A nanobody against the cobalamin biosynthesis protein CbiX

The starting design is a nanobody that rests against helices and loops of bacterial CbiX. Its poses and the outcomes that follow are computed by structure prediction, and none is a laboratory measurement. Residues are numbered sequentially along each chain, without an antibody numbering scheme.

Target: MAKLLFLGVHGSADPTNAAMPFIMANGAKQAGHEAQIVLANEAVDLLTGPVAENLVPFGWPPFKEILAETLAAKIPIHV

Starting design: EVQLVESGGGVVQPGGSLRLSCVASRITSEIELWAWYRQTPGNQRDWLATILDNDIIKYADSVKGRFTVSRDNAKNTVYLQMNSLRPEDTALYYCRDDQRGYWGQGTLVTVSS

Predicted complex (target, then binder):
């Protein structure tokens, strides 16, 4: 078991990189690790309603579904 | 199924204040991501503010400095304190469980001289 911190710095201009910290944290939690997320720079707006609702990363589910998994897993999110 | 009920709306003069409440019931787990929106007739709902379970709060630029969000987890309640109200703040105000996508019924705020 590891304690992992995922740093998000990308915003809606780069949807795939914006979603990646959440994707990786969800995966780490499923693998039995402890995960936390820190948002900085442009990523601080990812939790706002319009951004969260409309962000679609290339090759991944819509961000709102990825975020819903993160919240359901109780992964701490810091800004 | 989550049920959200807003209250506290009413008629107030410009420059006045109101405090809205939103109480959640029929929840299976605590709501971690709350938001406030508002809607005027014929328009889409506008996002106003988001509060995360650990009290991270983000505001739309149009209300920053005038509106304040807070929460009381023991009561499954989120609040919207609205100060320095303007006529353009007249709208139907909704809370939302942004994690699950559930909306409240709305509470009307009218700002009129």
């Amino acid at each position: 078991m590891a304690k992992l911190l995922f740093l998000g710095v990308h915003g809606s201009a780069d949807p795939t990189n914006a979603a990646m910290p959440f994707i990786m944290a969800n995966g780490a939690k499923q693998a039995g690790h402890e995960a936390q997320i820190v948002l900085a720079n442009e990523a601080v707006d990812l939790l706002t309603g319009p951004v969260a609702e409309n962000l679609v990363p290339f090759g991944w589910p819509p961000f709102k579904e990825i975020l819903a998994e993160t919240l359901a897993a109780k992964i701490p999110i810091h800004v | 199924e989550v049920q959200l009920v807003e209250s506290g709306g009413g008629v107030v003069q410009p420059g006045g204040s109101l405090r809205l409440s939103c109480v959640a019931s029929r929840i299976t787990s605590e709501i971690e991501l709350w938001a406030w929106y508002r809607q005027t007739p014929g328009n889409q709902r506008d996002w106003l503010a988001t509060i995360l379970d650990n009290d991270i709060i983000k505001y739309a630029d149009s209300v920053k400095g005038r509106f304040t969000v807070s929460r009381d987890n023991a009561k499954n309640t989120v609040y919207l304190q609205m100060n320095s109200l303007r006529p353009e703040d007249t709208a139907l105000y909704y809370c939302r469980d942004d994690q699950r996508g559930y909306w409240g019924q709305g509470t009307l705020v009218t700002v009129s001289s």

From the binder's CDR1, Glu32 and Leu33 lie against target Leu71, and Glu32 forms a salt bridge with Lys74. Framework Trp47 covers the target's Thr48, Gly49 and Pro50. In CDR2, Leu52 and Asn54 meet target Ile77, Ile56 meets His78 and Val79, and Lys58 pairs with Asp45. In CDR3, Arg96 pairs with target Glu53 and Gln99 touches Leu71. Each candidate is made from, and compared with, the best design so far, called the baseline.

The swap L33F puts an aromatic ring in place of the CDR1 leucine that touches target Leu71. Computed binding goes down sharply, and no reliable pose emerges. Both side chains are hydrophobic, so the likely problem is the ring's size or shape.

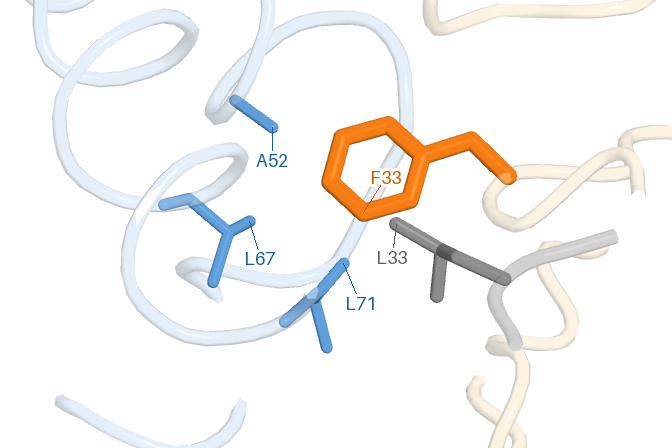
L33F near target Ala52, Leu67 and Leu71, with the old side chain gray, the new one orange and target residues blue. In every panel, a dashed line is a polar contact in that particular model; a bond that most other predictions lack is treated as absent in the text.

E32D shortens the acid that reaches target Leu71 and Lys74, while K58Q neutralizes the lysine that meets Asp45 and Thr48. The pair is predicted to impair binding, and the pose becomes uncertain. Salt bridges may suffer at both positions, but the effects cannot be separated.

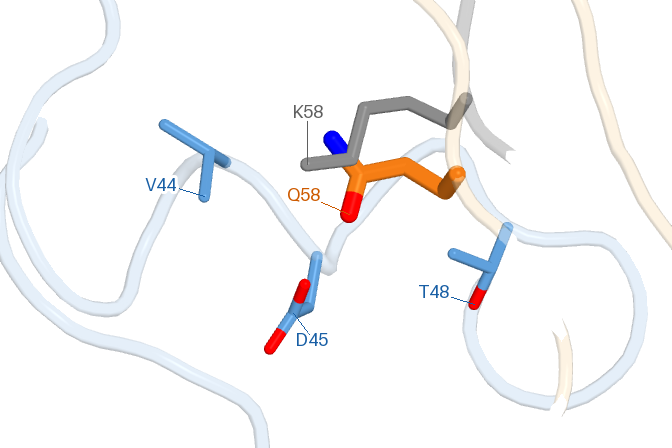
K58Q beside target Val44, Asp45 and Thr48.

K58I replaces the same lysine with a branched hydrocarbon, and Q99W enlarges the CDR3 residue lying on target Leu71. The modelled interaction gets much weaker, with no dependable placement. Tryptophan may crowd the target helix, or isoleucine may fit poorly.

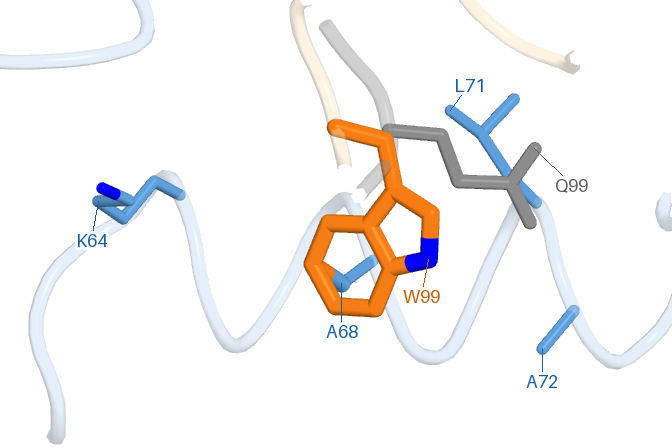
Q99W beside target Lys64, Ala68, Leu71 and Ala72.

E32N removes the charge facing target Lys74, and D98E lengthens a CDR3 acid that only grazes Gly49. Computed binding goes down and the pose is unresolved. Asparagine cannot form the salt bridge, which makes it the likelier cause.

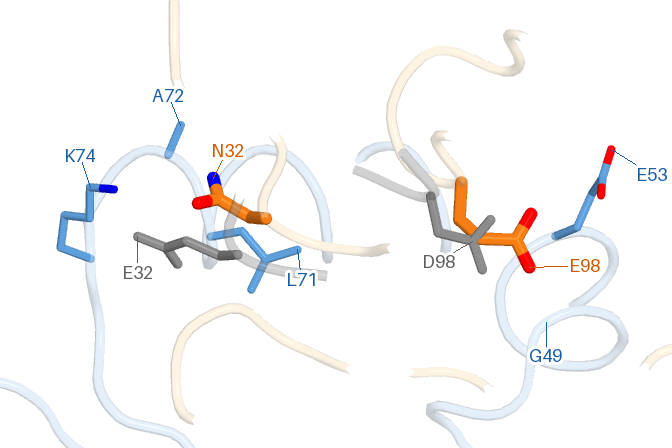
E32N and D98E with target Gly49, Glu53, Leu71 and Lys74.

T50W enlarges a CDR2 threonine that brushes target Leu47, Thr48 and Gly49, while R96L removes the partner of Glu53. The swaps are predicted to impair binding severely, and the binder finds no settled position. Crowding, the lost charge pair or both could be responsible.

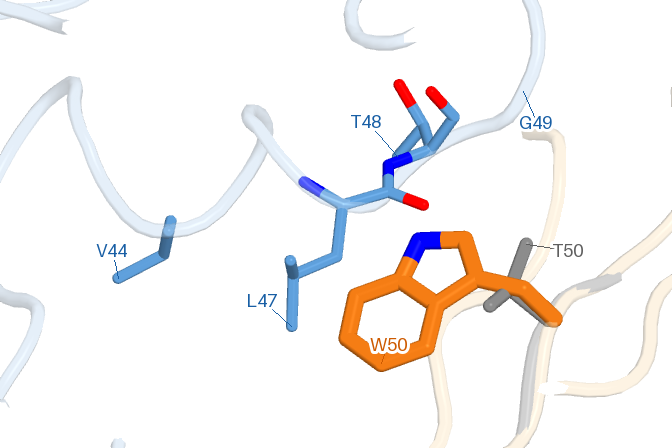
T50W laid onto the baseline's pose, beside target Val44, Leu47, Thr48 and Gly49.

D53N neutralizes a CDR2 residue with no lasting target contact, and K58L replaces the lysine at target Asp45 and Thr48. The modelled interaction gets stronger, and both swaps enter the baseline. Binder Asn53 still has no steady partner, while Leu58 gives up the salt bridge and settles against target Val44 and Leu47. Burying these nonpolar groups plausibly outweighs the charge pair, though D53N may contribute.

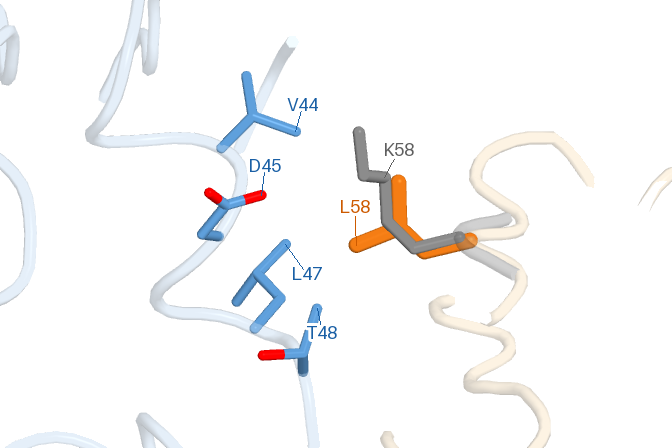
K58L beside target Val44, Asp45, Leu47 and Thr48.

L52D puts an acid where leucine meets target Ile77, and D98P puts proline at the light contact with Gly49. Computed binding goes down steeply, leaving no trustworthy pose. A charge against isoleucine is probably costly, and proline could also distort CDR3.

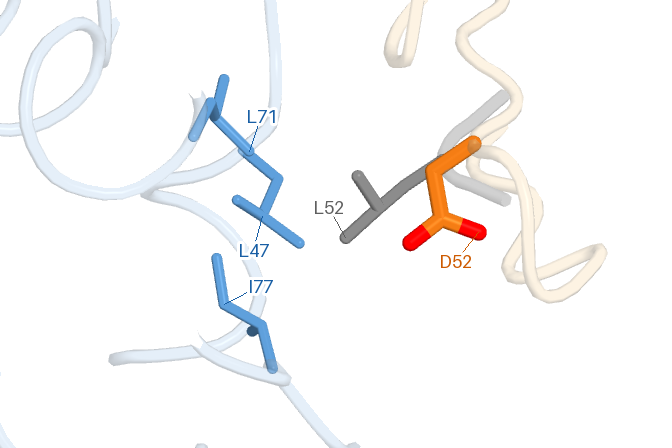
L52D laid onto the baseline's pose, near target Leu47, Leu71 and Ile77.

I31V trims a CDR1 residue with no steady contact, and Q99G removes the side chain resting on target Leu71. Together they are predicted to improve binding, and both are carried forward. Binder Val31 remains without a partner, and Gly99 only skims target Ala68 and Leu71. The contacts do not explain the gain, although glycine might let CDR3 sit more comfortably.

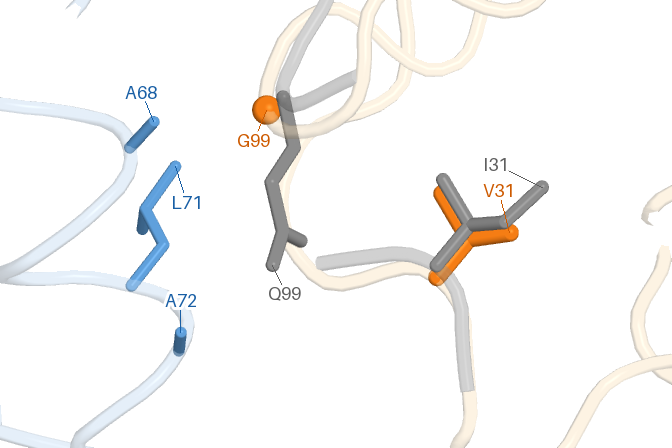
Q99G and I31V, with target Ala68, Leu71 and Ala72.

L52Y, on its own, exchanges the leucine on target Ile77 for a phenol ring. Computed binding goes up, and this candidate becomes the baseline. Binder Tyr52 spans target Leu71 and Ile77 and hydrogen bonds to the Ile77 backbone, while binder Ile56 gains contact with Leu47. Tyrosine seems suited to a place where nonpolar side chains border an accessible backbone.

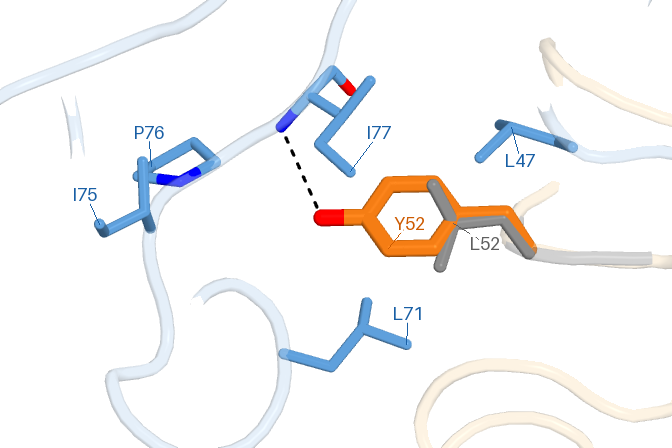
L52Y among target Leu47, Leu71, Ile75, Pro76 and Ile77.

Y52T shrinks that tyrosine, and L58V shortens the leucine now touching target Val44, Leu47 and Thr48. The modelled interaction gets far weaker, and its geometry is uncertain. Both smaller residues probably fall short of their hydrophobic partners.

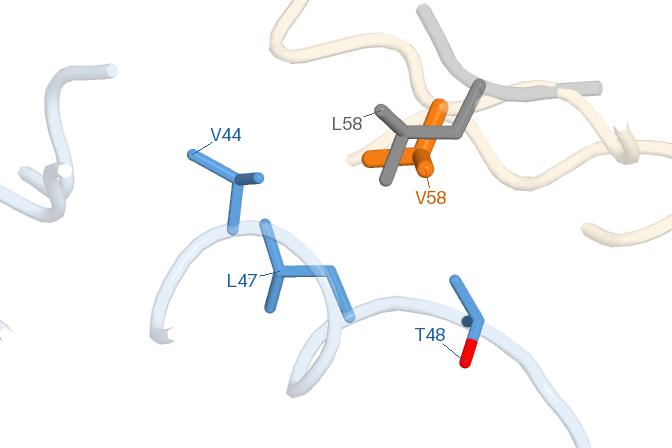
L58V beside target Val44, Leu47 and Thr48.

E30L replaces a CDR1 acid at the fringe of target Lys74, and Y52S removes the ring from Leu71 and Ile77. The combination is predicted to impair binding greatly, and yields no credible pose. Losing the ring is the likelier cause, since binder Glu30 had little contact to lose.

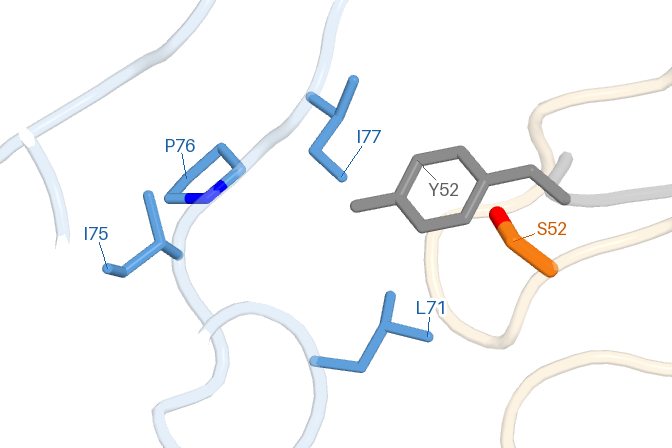
Y52S beside target Leu71, Ile75, Pro76 and Ile77.

N53Y enlarges a binder residue that by now lightly touches target Ile77. Computed binding goes down. The new ring finds no stable partner, and binder Ile56 loses contact with His78, suggesting that the added bulk shifts CDR2.

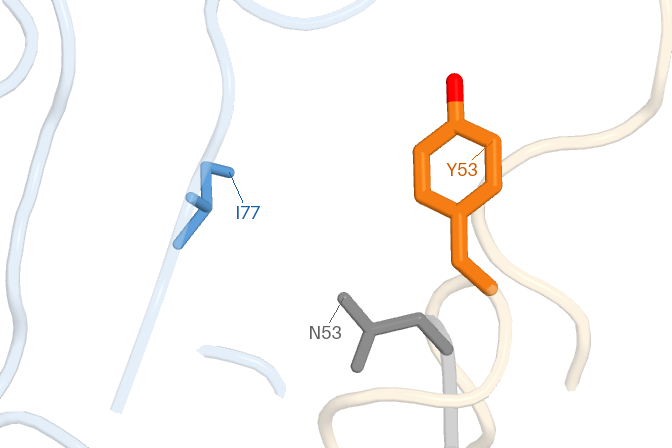
N53Y near target Ile77.

I56L moves the branch point of the residue lying on target Leu47, Ile77, His78 and Val79, and D98E again extends the acid near Gly49. Computed binding is essentially unchanged, so the baseline stands. Binder Leu56 keeps only Leu47 and Val79, Glu98 still grazes Gly49, and Tyr52 slips off Leu71. A new hydrogen bond from binder Thr50 to the target's Leu47 backbone may offset these losses.

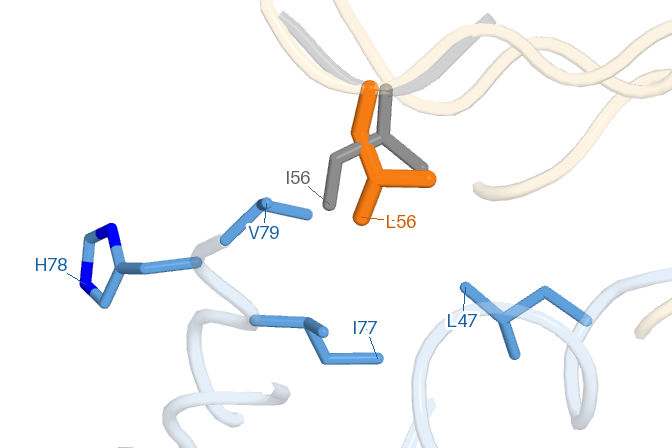
I56L among target Leu47, Ile77, His78 and Val79.

Y52S takes the ring off target Leu71 and Ile77, this time with I56V, which trims the neighboring contact from Leu47 to Val79. The modelled interaction gets much weaker. Binder Ser52 holds no steady contact, Val56 keeps only Val79, and Leu58 loses Val44. Binder Asn54 hydrogen bonds to the Ile77 backbone, but this apparently cannot replace the nonpolar contact.

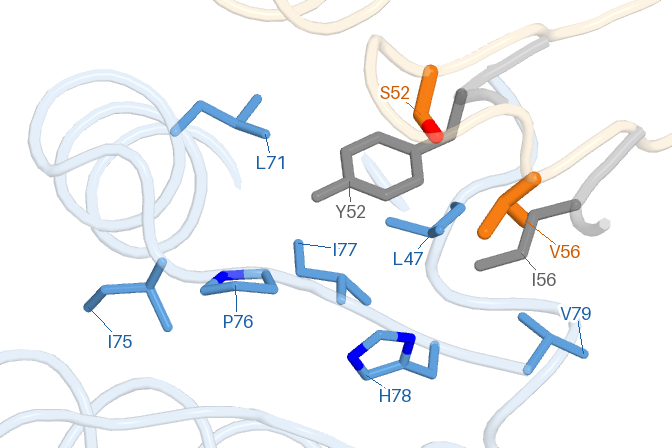
I56V and Y52S with target Leu47, Leu71, Ile77, His78 and Val79.

N53V changes the light contact with target Ile77, and I56R introduces a charge where isoleucine meets Leu47, Ile77, His78 and Val79. The pair is predicted to impair binding heavily, and no clear pose remains. Arginine is probably a poor match for this largely nonpolar patch, though valine may share the blame.

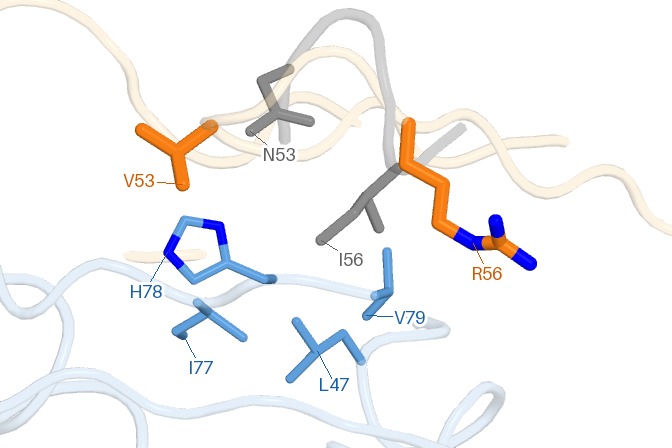
I56R and N53V near target Leu47, Ile77, His78 and Val79.

Y52W enlarges the ring on target Leu71 and Ile77, and D55R reverses a CDR2 charge at the edge of Val79. Computed binding goes down a long way, without a reliable pose. Tryptophan is bulkier than tyrosine and lacks its hydroxyl, so it may fit badly, but the charge reversal could also be the cause.

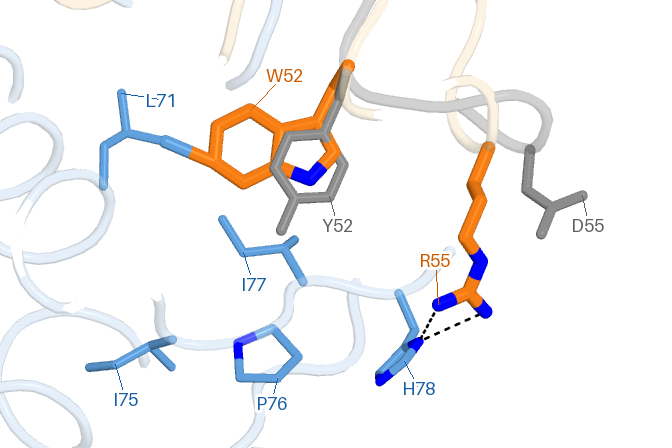
Y52W and D55R near target Leu71, Ile75, Pro76, Ile77 and His78.

S29T adds a methyl group to a CDR1 residue that brushes target Lys74, and E32L replaces the acid that pairs with that lysine and touches Leu71. The modelled interaction gets markedly weaker and cannot be placed with confidence. Leucine could still touch Leu71, so the missing salt bridge is the likelier explanation.

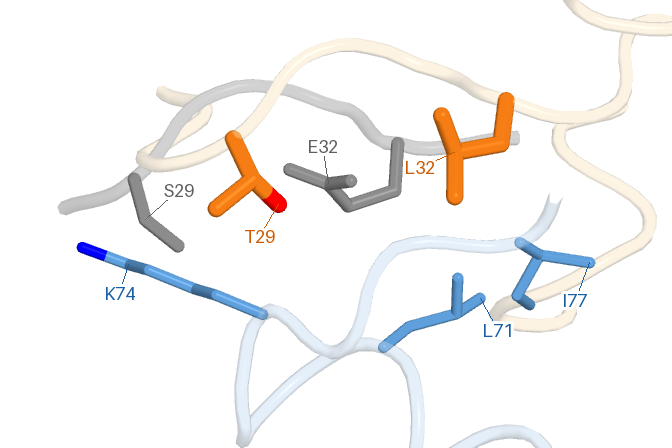
E32L and S29T near target Leu71, Lys74 and Ile77.

The best design overall is the baseline reached with L52Y, which also carries I31V, D53N, K58L and Q99G. Its predicted binding is far stronger than the start's, and its interface is modelled with confidence.

Final design: EVQLVESGGGVVQPGGSLRLSCVASRITSEVELWAWYRQTPGNQRDWLATIYNNDIILYADSVKGRFTVSRDNAKNTVYLQMNSLRPEDTALYYCRDDGRGYWGQGTLVTVSS

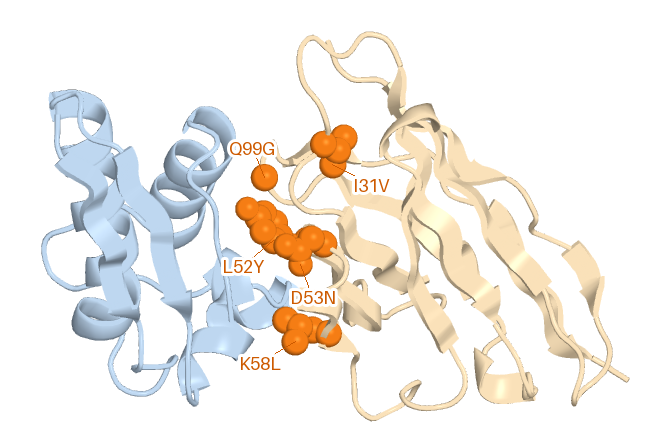
The final complex, with the target pale blue, the binder pale orange and side chains that differ from the start as orange spheres.

Against this target, the predictions favor a well-fitted hydrophobic center with charge pairs around it. In the binder's CDR2, they favor tyrosine at 52 to cover target Leu71 and Ile77 and bond to the backbone, isoleucine or perhaps leucine at 56 for Leu47 and Val79, and leucine at 58 for Val44 and Leu47. Binder Leu33 on Leu71 and Trp47 on Thr48 to Pro50 complete the packing, although Trp47 is never varied. Glu32 opposite target Lys74 and Arg96 opposite Glu53 appear worth keeping, and glycine at 99 is compatible with improved computed binding.

The predictions disfavor phenylalanine at binder position 33 and tyrosine at 53, each tested alone. With the lesser certainty of paired swaps, they also argue against shrinking 52 or 58, placing a charge at 52 or 56, shortening or neutralizing Glu32, and putting tryptophan at 50, 52 or 99.